The target is a DUF3134 domain-containing protein from Cyanobacteriota: MTNPNFLTVKHPYHGRLDPNHPEALLFDANLQEFAQKVGYISCLETSGKLPPDIAFQEVEELWEKLKDASQSLGLESPDDHH

The starting design is a 71-residue minibinder: SLSEREMRRIFSLISEILRRIREGTISERELRELIREILRIAEGSSSRRAREIRAVLKMIYRIYLRRVEAQ

The predicted pose of the binder on its target:
């Protein structure tokens, strides 16, 4: 299903997500973008420009945004409204 | 390539790792065990996806260790 090589560039986040196949495509595209952003945060932390606790907080915040964008996580129902 | 169920499992495990690091309820040994589990699942994916999952986990692990050292 997913074709990870349709963008061979270093910045693959280029188009809109396909609404018909959101979970798999969203996860794959967002994982690639997430890895790039975490790499940047890790670089700042390693160079001493970002404390480890703050670096982790930023990684966690990025992950939470990815979770919120994914339909499979269902954050619209924090209490299981039915 | 990975099935949707396997991708959801990887997603769930990464979420668990991040939550438990935030809460302080995970040891280095436990973190390594969860990382190993994720990588075992990822072996069934394309080499590109497996490489990216490995990079993410490596970076999370490094940040965790630096957090612990900074105490």
């Amino acid at each position: 299903m997913t074709n990870p090589n349709f963008l061979t560039v270093k910045h693959p986040y280029h188009g809109r997500l396909d609404p018909n196949h959101p979970e798999a495509l969203l996860f794959d595209a967002n994982l690639q973008e997430f890895a790039q952003k975490v790499g940047y945060i890790s670089c700042l932390e390693t160079s001493g420009k970002l404390p480890p606790d703050i670096a982790f907080q930023e990684v966690e915040e990025l992950w939470e945004k990815l979770k919120d964008a994914s339909q499979s996580l269902g954050l619209e129902s924090p209490d299981d409204h039915h | 390539s990975l099935s949707e169920r396997e991708m959801r499992r990887i997603f769930s495990l990464i979420s668990e790792i991040l939550r438990r690091i935030r809460e302080g309820t995970i040891s280095e040994r436990e973190l390594r065990e969860l990382i190993r589990e994720i990588l075992r699942i990822a072996e069934g994916s394309s080499s590109r996806r497996a490489r990216e999952i490995r990079a993410v986990l490596k970076m999370i692990y490094r940040i965790y260790l630096r957090r612990v050292e900074a105490q």

The site is a largely helical face of the target. Binder helix 1 lies against a nonpolar stretch that includes target F27, F56 and W63. Binder helix 3 runs along target L31, F34, A35, V38 and S42, with arginines near its ends pairing with target D28, E45 and D53. All structures and effects on binding described here are computed predictions, not measurements.

## Variant 1: E52Y

E52Y, in binder helix 3, gives a better predicted binder. The glutamate touches only target Q32, whereas the tyrosine hydrogen bonds to Q32 and also lies against L31 and A35. Binder R49 takes over from I53 in contacting target L31. An aromatic ring with a polar tip probably suits this mixture of nonpolar and polar surface. The variant becomes the best design so far.

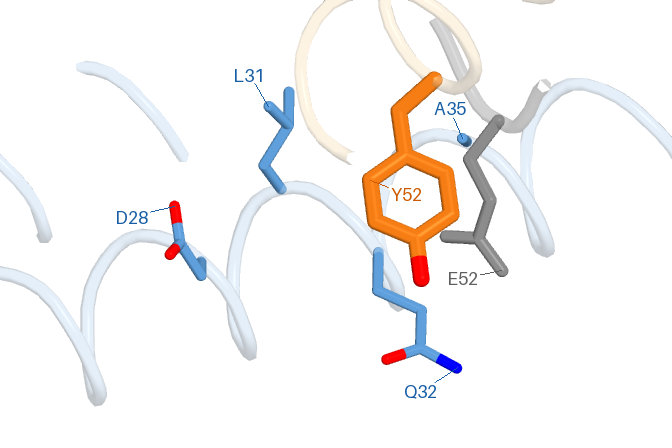
E52Y beside target D28, L31, Q32 and A35, with the old side chain in gray, the new one in orange and target residues in blue. Only one of the repeated predictions is pictured each time, with dashes for its possible hydrogen bonds; a bond that most other predictions lack is treated as absent in the text.

## Variant 2: I14W + R22K

With I14W + R22K, both in helix 1, the predicted effect is strongly negative. Beforehand, binder I14 rests on target W63, while R22 lies against target F56 and forms a salt bridge with E60. The variant cannot be placed reliably on the target. Tryptophan may be too bulky, or lysine a poor stand-in for arginine, but the effects cannot be separated. Neither substitution is kept.

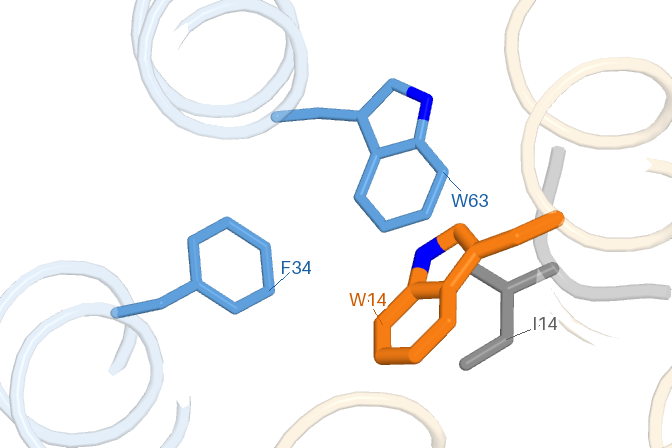
I14W with target F34 and W63.

## Variant 3: E4L

E4L is expected to make a weaker binder. Near the start of helix 1, both glutamate and leucine touch target loop residue L75, and binder F11 gains a contact there too. These contacts do not explain the decline. E4 stays.

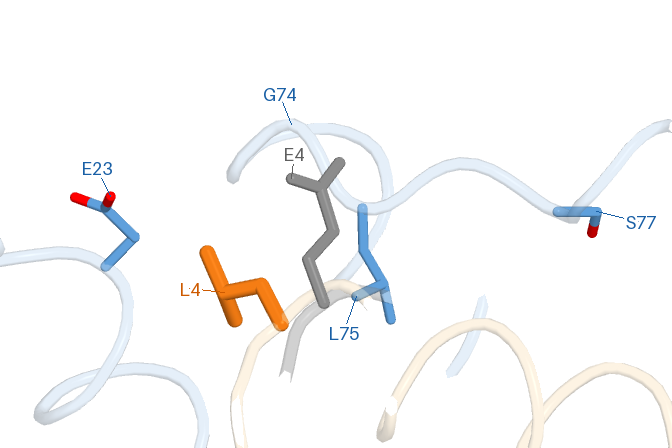
E4L with target E23, G74, L75 and S77.

## Variant 4: S15E + R66A

S15E + R66A makes the modelled interaction much stronger. In helix 1, the glutamate retains the serine's hydrogen bond to target W63 and adds a salt bridge with K67, despite the like charge of target E64 nearby. In helix 3, alanine gives up the arginine's salt bridge with target E45 but still touches P52. The new charge pair is a plausible source of the gain, though the shorter side chain at 66 could also contribute. Both substitutions are carried forward.

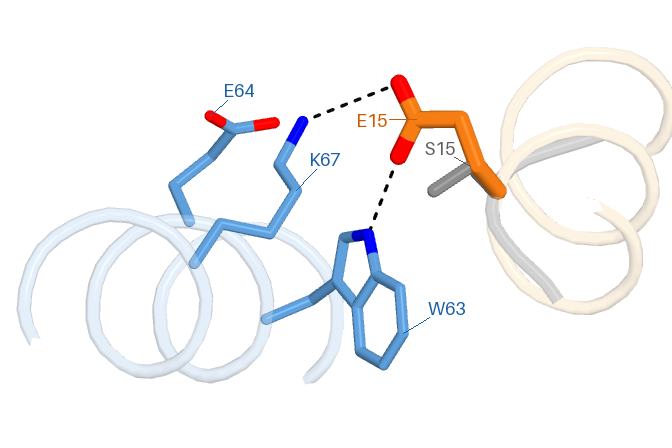
S15E with target W63, E64 and K67, the old binder laid onto the new pose.

## Variant 5: F11I

The F11I variant is predicted to bind worse. From helix 1, the phenylalanine spans target F27, W63 and L66. Isoleucine meets F27 and W63 but misses L66, and binder R49 also loses touch with target F27. The shorter, branched side chain probably fills this nonpolar patch less completely, and F11 is retained.

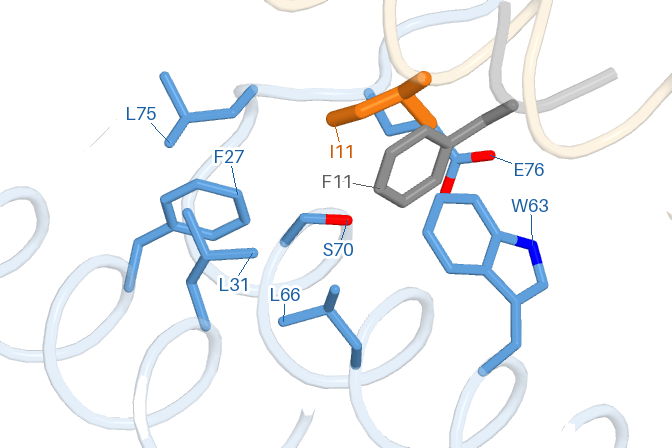
F11I among target F27, L31, W63, L66 and S70.

## Variant 6: L18S

L18S yields a far poorer predicted binder. The leucine, in helix 1, bridges the rings of target F56 and W63, and with serine no dependable arrangement of the complex emerges. A small polar group would likely leave this hydrophobic space unfilled. L18 remains.

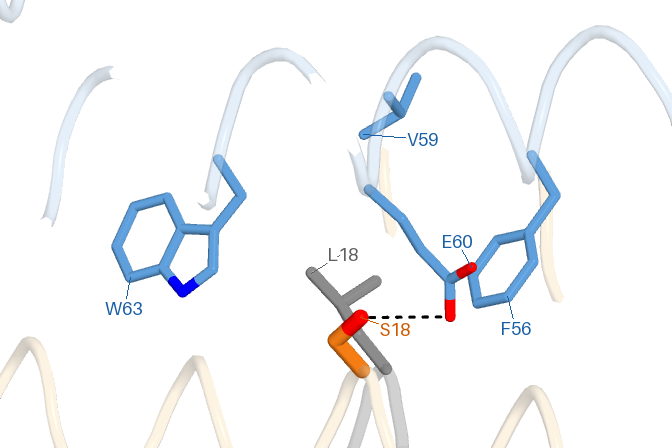
L18S with target F56, V59, E60 and W63.

## Variant 7: R22Q

For R22Q, the modelled interaction gets much weaker. Binder R22 lies along target F56 and E60 and pairs with the latter's charge. The glutamine variant has no trustworthy bound structure, so the position appears sensitive, but it is unclear which property of arginine is missed. The substitution is dropped.

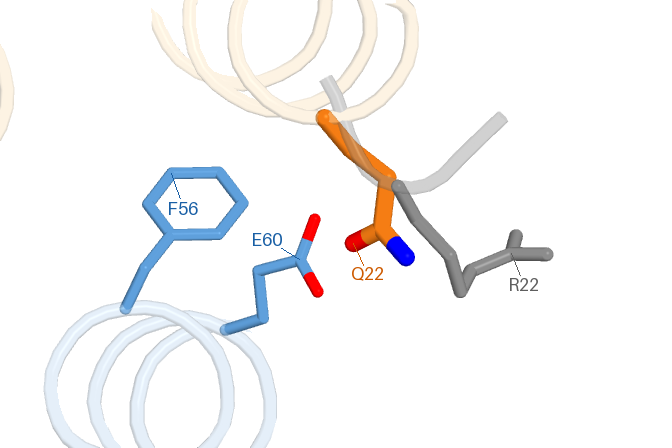
R22Q with target F56 and E60.

## Variant 8: R48Y

R48Y leaves predicted binding about the same. In helix 3, the arginine only grazes target Y13, and the tyrosine just brushes P12. Neither seems close enough to this loop for its chemistry to matter much. The best design so far keeps R48.

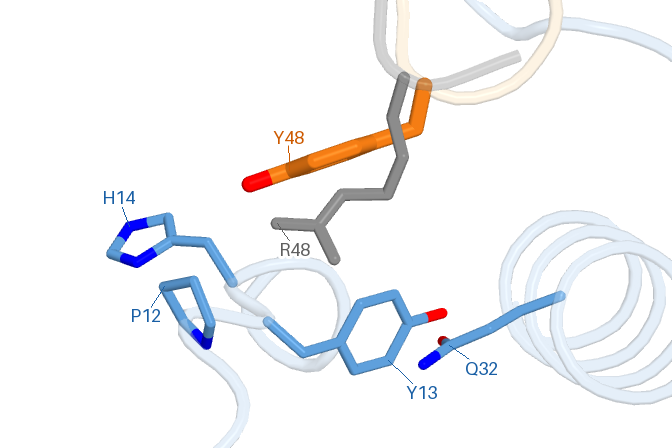
R48Y near target P12, Y13, H14 and Q32.

## Variant 9: R8V + F11M

The predicted effect of R8V + F11M, both in helix 1, is neutral. Valine gives up the arginine's hydrogen bond to the backbone of target G74 and touches S77 and P78 instead. Methionine preserves the phenylalanine's contacts with target F27, W63 and L66 and extends to K67 and S70. Unlike isoleucine, it reaches L66, which suggests that reach matters more than aromaticity, although the two substitutions could offset each other. Neither is adopted.

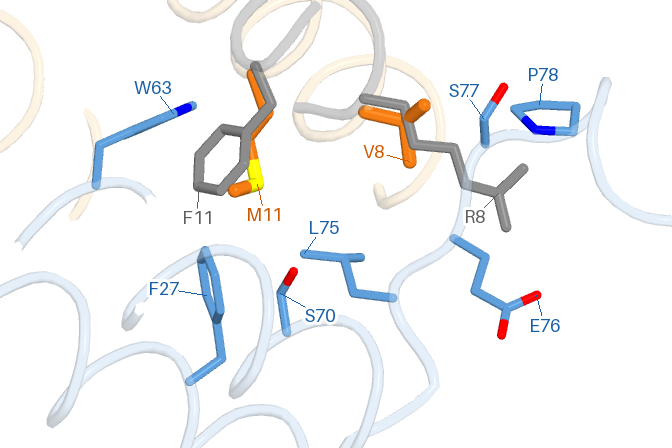
R8V + F11M with target F27, W63, S70, S77 and P78.

## Variant 10: I21W

I21W is a poorer predicted binder. Both side chains meet target F56 from helix 1, but with tryptophan present, binder L18 loses its own contact with F56. The large ring may disturb its neighbour's fit, and a distant new contact between binder R8 and target E76 apparently does not compensate. I21 stays.

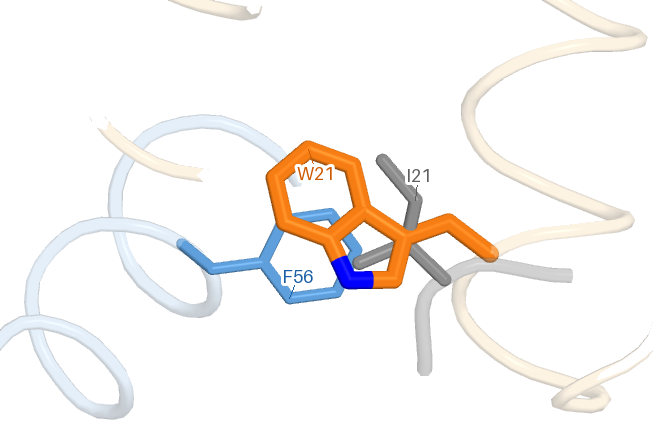
I21W against target F56.

## Variant 11: M59H

M59H is predicted to bind better. In helix 3, histidine covers target V38, G39 and S42 as methionine does, and adds a hydrogen bond to S42. Binder I63 also comes into contact with that serine. A compact ring with a polar nitrogen seems well matched to a shallow surface bearing a hydroxyl group. This is now the best design so far.

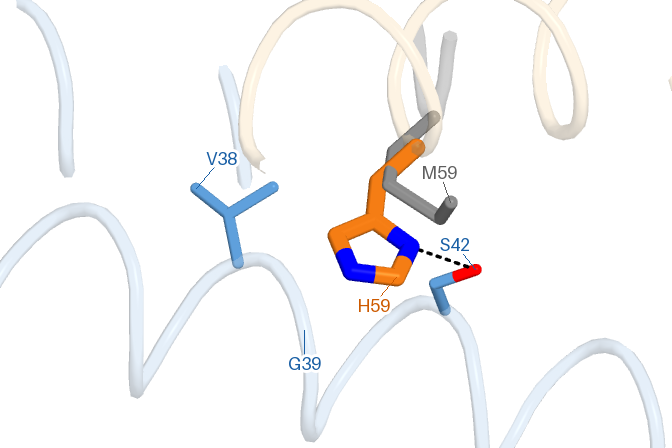
M59H with target V38, G39 and S42.

## Variant 12: L18M + V56M

With L18M + V56M, the predicted effect is negative. Binder M18 keeps the leucine's contacts with target F56 and W63 and adds V59 and E60. In helix 3, binder M56 adds target L31 to the valine's F34 and A35. The wider contacts do not account for the result; flexible methionines may cost more to fix in place, but either substitution could be responsible. Both are discarded.

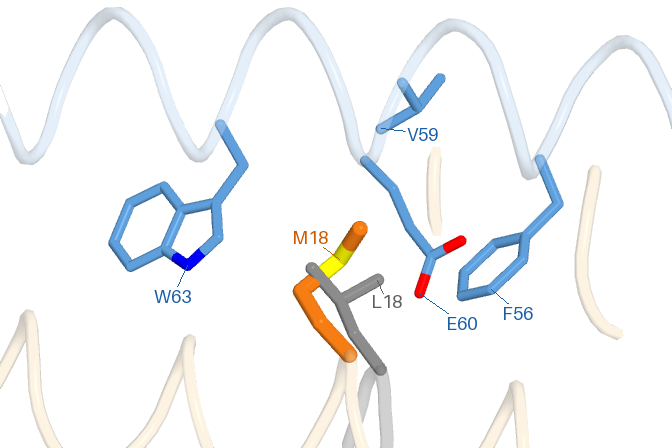
L18M with target F56, V59, E60 and W63.

## Variant 13: I21A + I63K

I21A + I63K is expected to be a much weaker binder. The original isoleucines both touch target F56, and binder I63 also meets S42 and A55. No convincing complex is obtained for the variant. Alanine removes nonpolar bulk and lysine brings a charge to a mostly nonpolar spot, so either or both could be harmful. The isoleucines are retained.

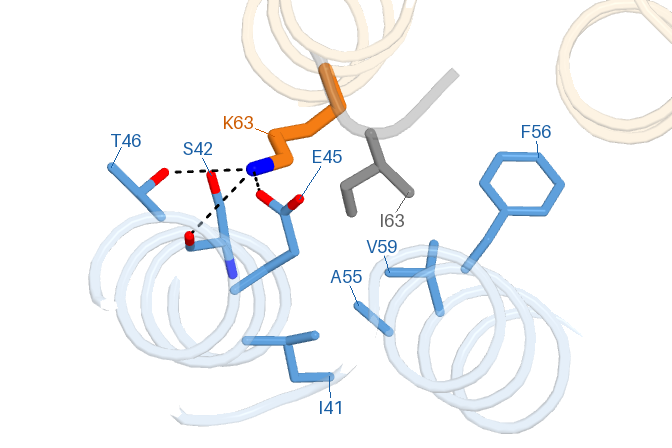
I63K among target S42, E45, A55, F56 and V59.

## Variant 14: R8Y

With R8Y, the modelled interaction is essentially unchanged. The binder's arginine touches target P78, while tyrosine touches E76 in the same loop. Position 8 finds different partners from model to model, suggesting a loose edge of the interface. R8 is kept.

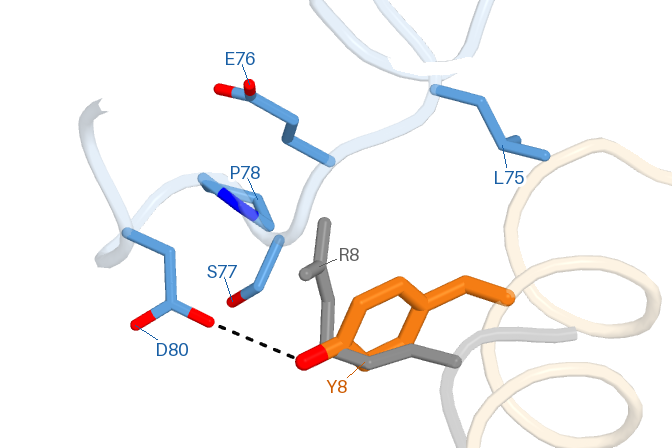
R8Y near target L75, E76, S77 and P78.

## Variant 15: I63L

I63L is predicted to bind about equally well. In helix 3, leucine trades the isoleucine's contacts with target S42, A55 and F56 for contact with E45, while binder M7 picks up target L75. A similarly sized nonpolar residue seems acceptable even when it sits differently. The design continues with I63.

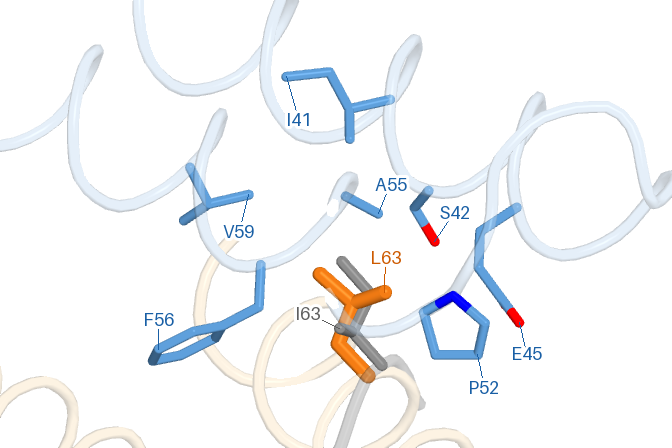
I63L among target S42, E45, A55 and F56.

## Variant 16: R67M

R67M has no clear predicted effect. Late in helix 3, methionine preserves the contacts with target P52 and F56 but cannot form the arginine's salt bridge with D53. That charge pair therefore appears dispensable, at least while a long side chain covers the nonpolar surface. R67 is left in place.

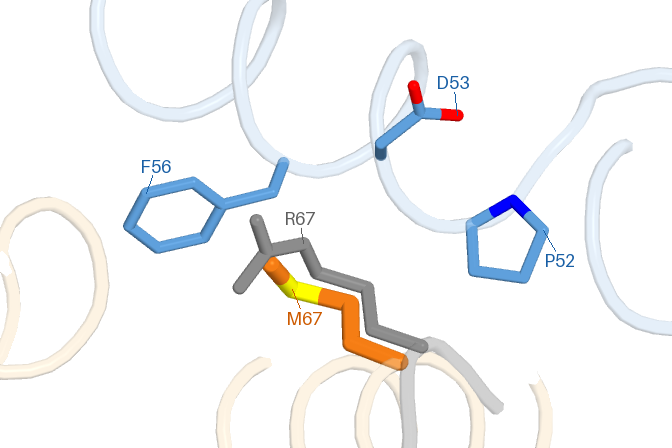
R67M with target P52, D53 and F56.

## Variant 17: R22H

The R22H variant is a comparable predicted binder. Histidine still lies against target F56 and E60, with a hydrogen bond to E60 replacing the salt bridge, so a full positive charge seems unnecessary. Arginine and histidine may both present a suitable flat polar group, but the contacts do not reveal why glutamine, also a hydrogen bond donor, fares so differently. R22 stays.

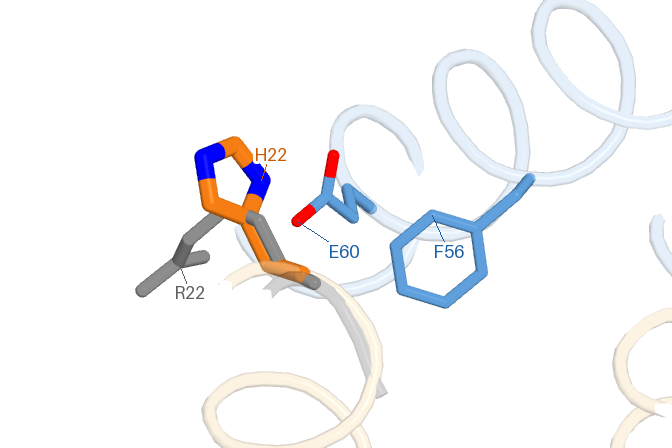
R22H with target F56 and E60.

## Variant 18: H59W + A66R

H59W + A66R, both in helix 3, weakens the modelled interaction. Tryptophan covers target V38, G39 and S42 but loses the histidine's hydrogen bond to S42. Arginine restores the salt bridge with target E45, while binder R49 loses some contact with target D28. The missing hydrogen bond, the added bulk or the returning arginine could each contribute. H59 and A66 remain.

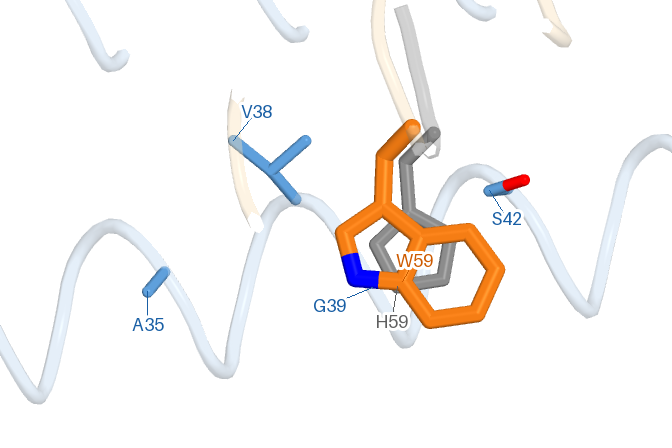
H59W with target A35, V38, G39 and S42.

## Variant 19: E4N

For E4N, predicted binding holds steady. The binder's glutamate only skims target L75 and S77, and asparagine skims L75. Given the leucine result, this peripheral position may prefer a polar residue without needing a charge. The substitution is not taken up.

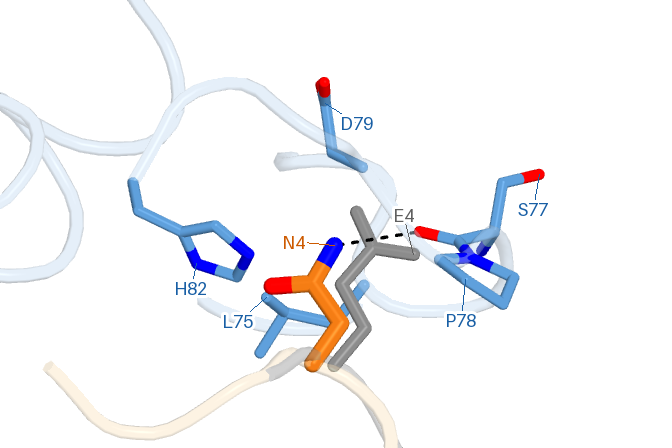
E4N near target L75, S77 and P78.

## The final design and what the target favors

The best design overall comes from variant 11 and carries S15E + E52Y + M59H + R66A. It is predicted to bind far better than the start, and its interface is modelled with confidence.

Its sequence is: SLSEREMRRIFSLIEEILRRIREGTISERELRELIREILRIAEGSSSRRARYIRAVLKHIYRIYLARVEAQ

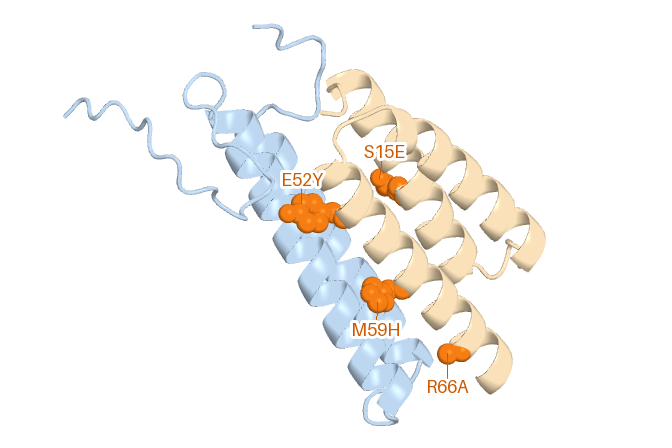
The whole final complex, with the target in pale blue, the binder in pale orange and the side chains that differ from the start as orange spheres.

The predictions favor a well-fitted hydrophobic core, with binder F11, I14, L18, I21, V56 and I63 covering target F27, F34, F56 and W63. Position 11 seems to need enough reach to meet target L66, position 18 does best as leucine, and position 63 accepts isoleucine or leucine. Beside this core, position 22 favors arginine or histidine facing target E60.

Elsewhere, the predictions favor side chains that combine surface coverage with a polar partner: tyrosine at binder position 52 over target L31, Q32 and A35, and histidine at 59 bonding to target S42. Glutamate at 15, opposite target K67, is favored together with alanine at 66, though their separate contributions are unknown. Binder positions 8, 48 and 67 tolerate the replacements tried.

The models argue against serine at binder position 18, glutamine at 22, isoleucine at 11, tryptophan at 21 and leucine at 4. Tryptophan at 14 or 59, lysine at 22 or 63, alanine at 21 and methionine at 18 or 56 are suspect only as members of pairs. Extra contacts or salt bridges alone do not guarantee better predicted binding to this target.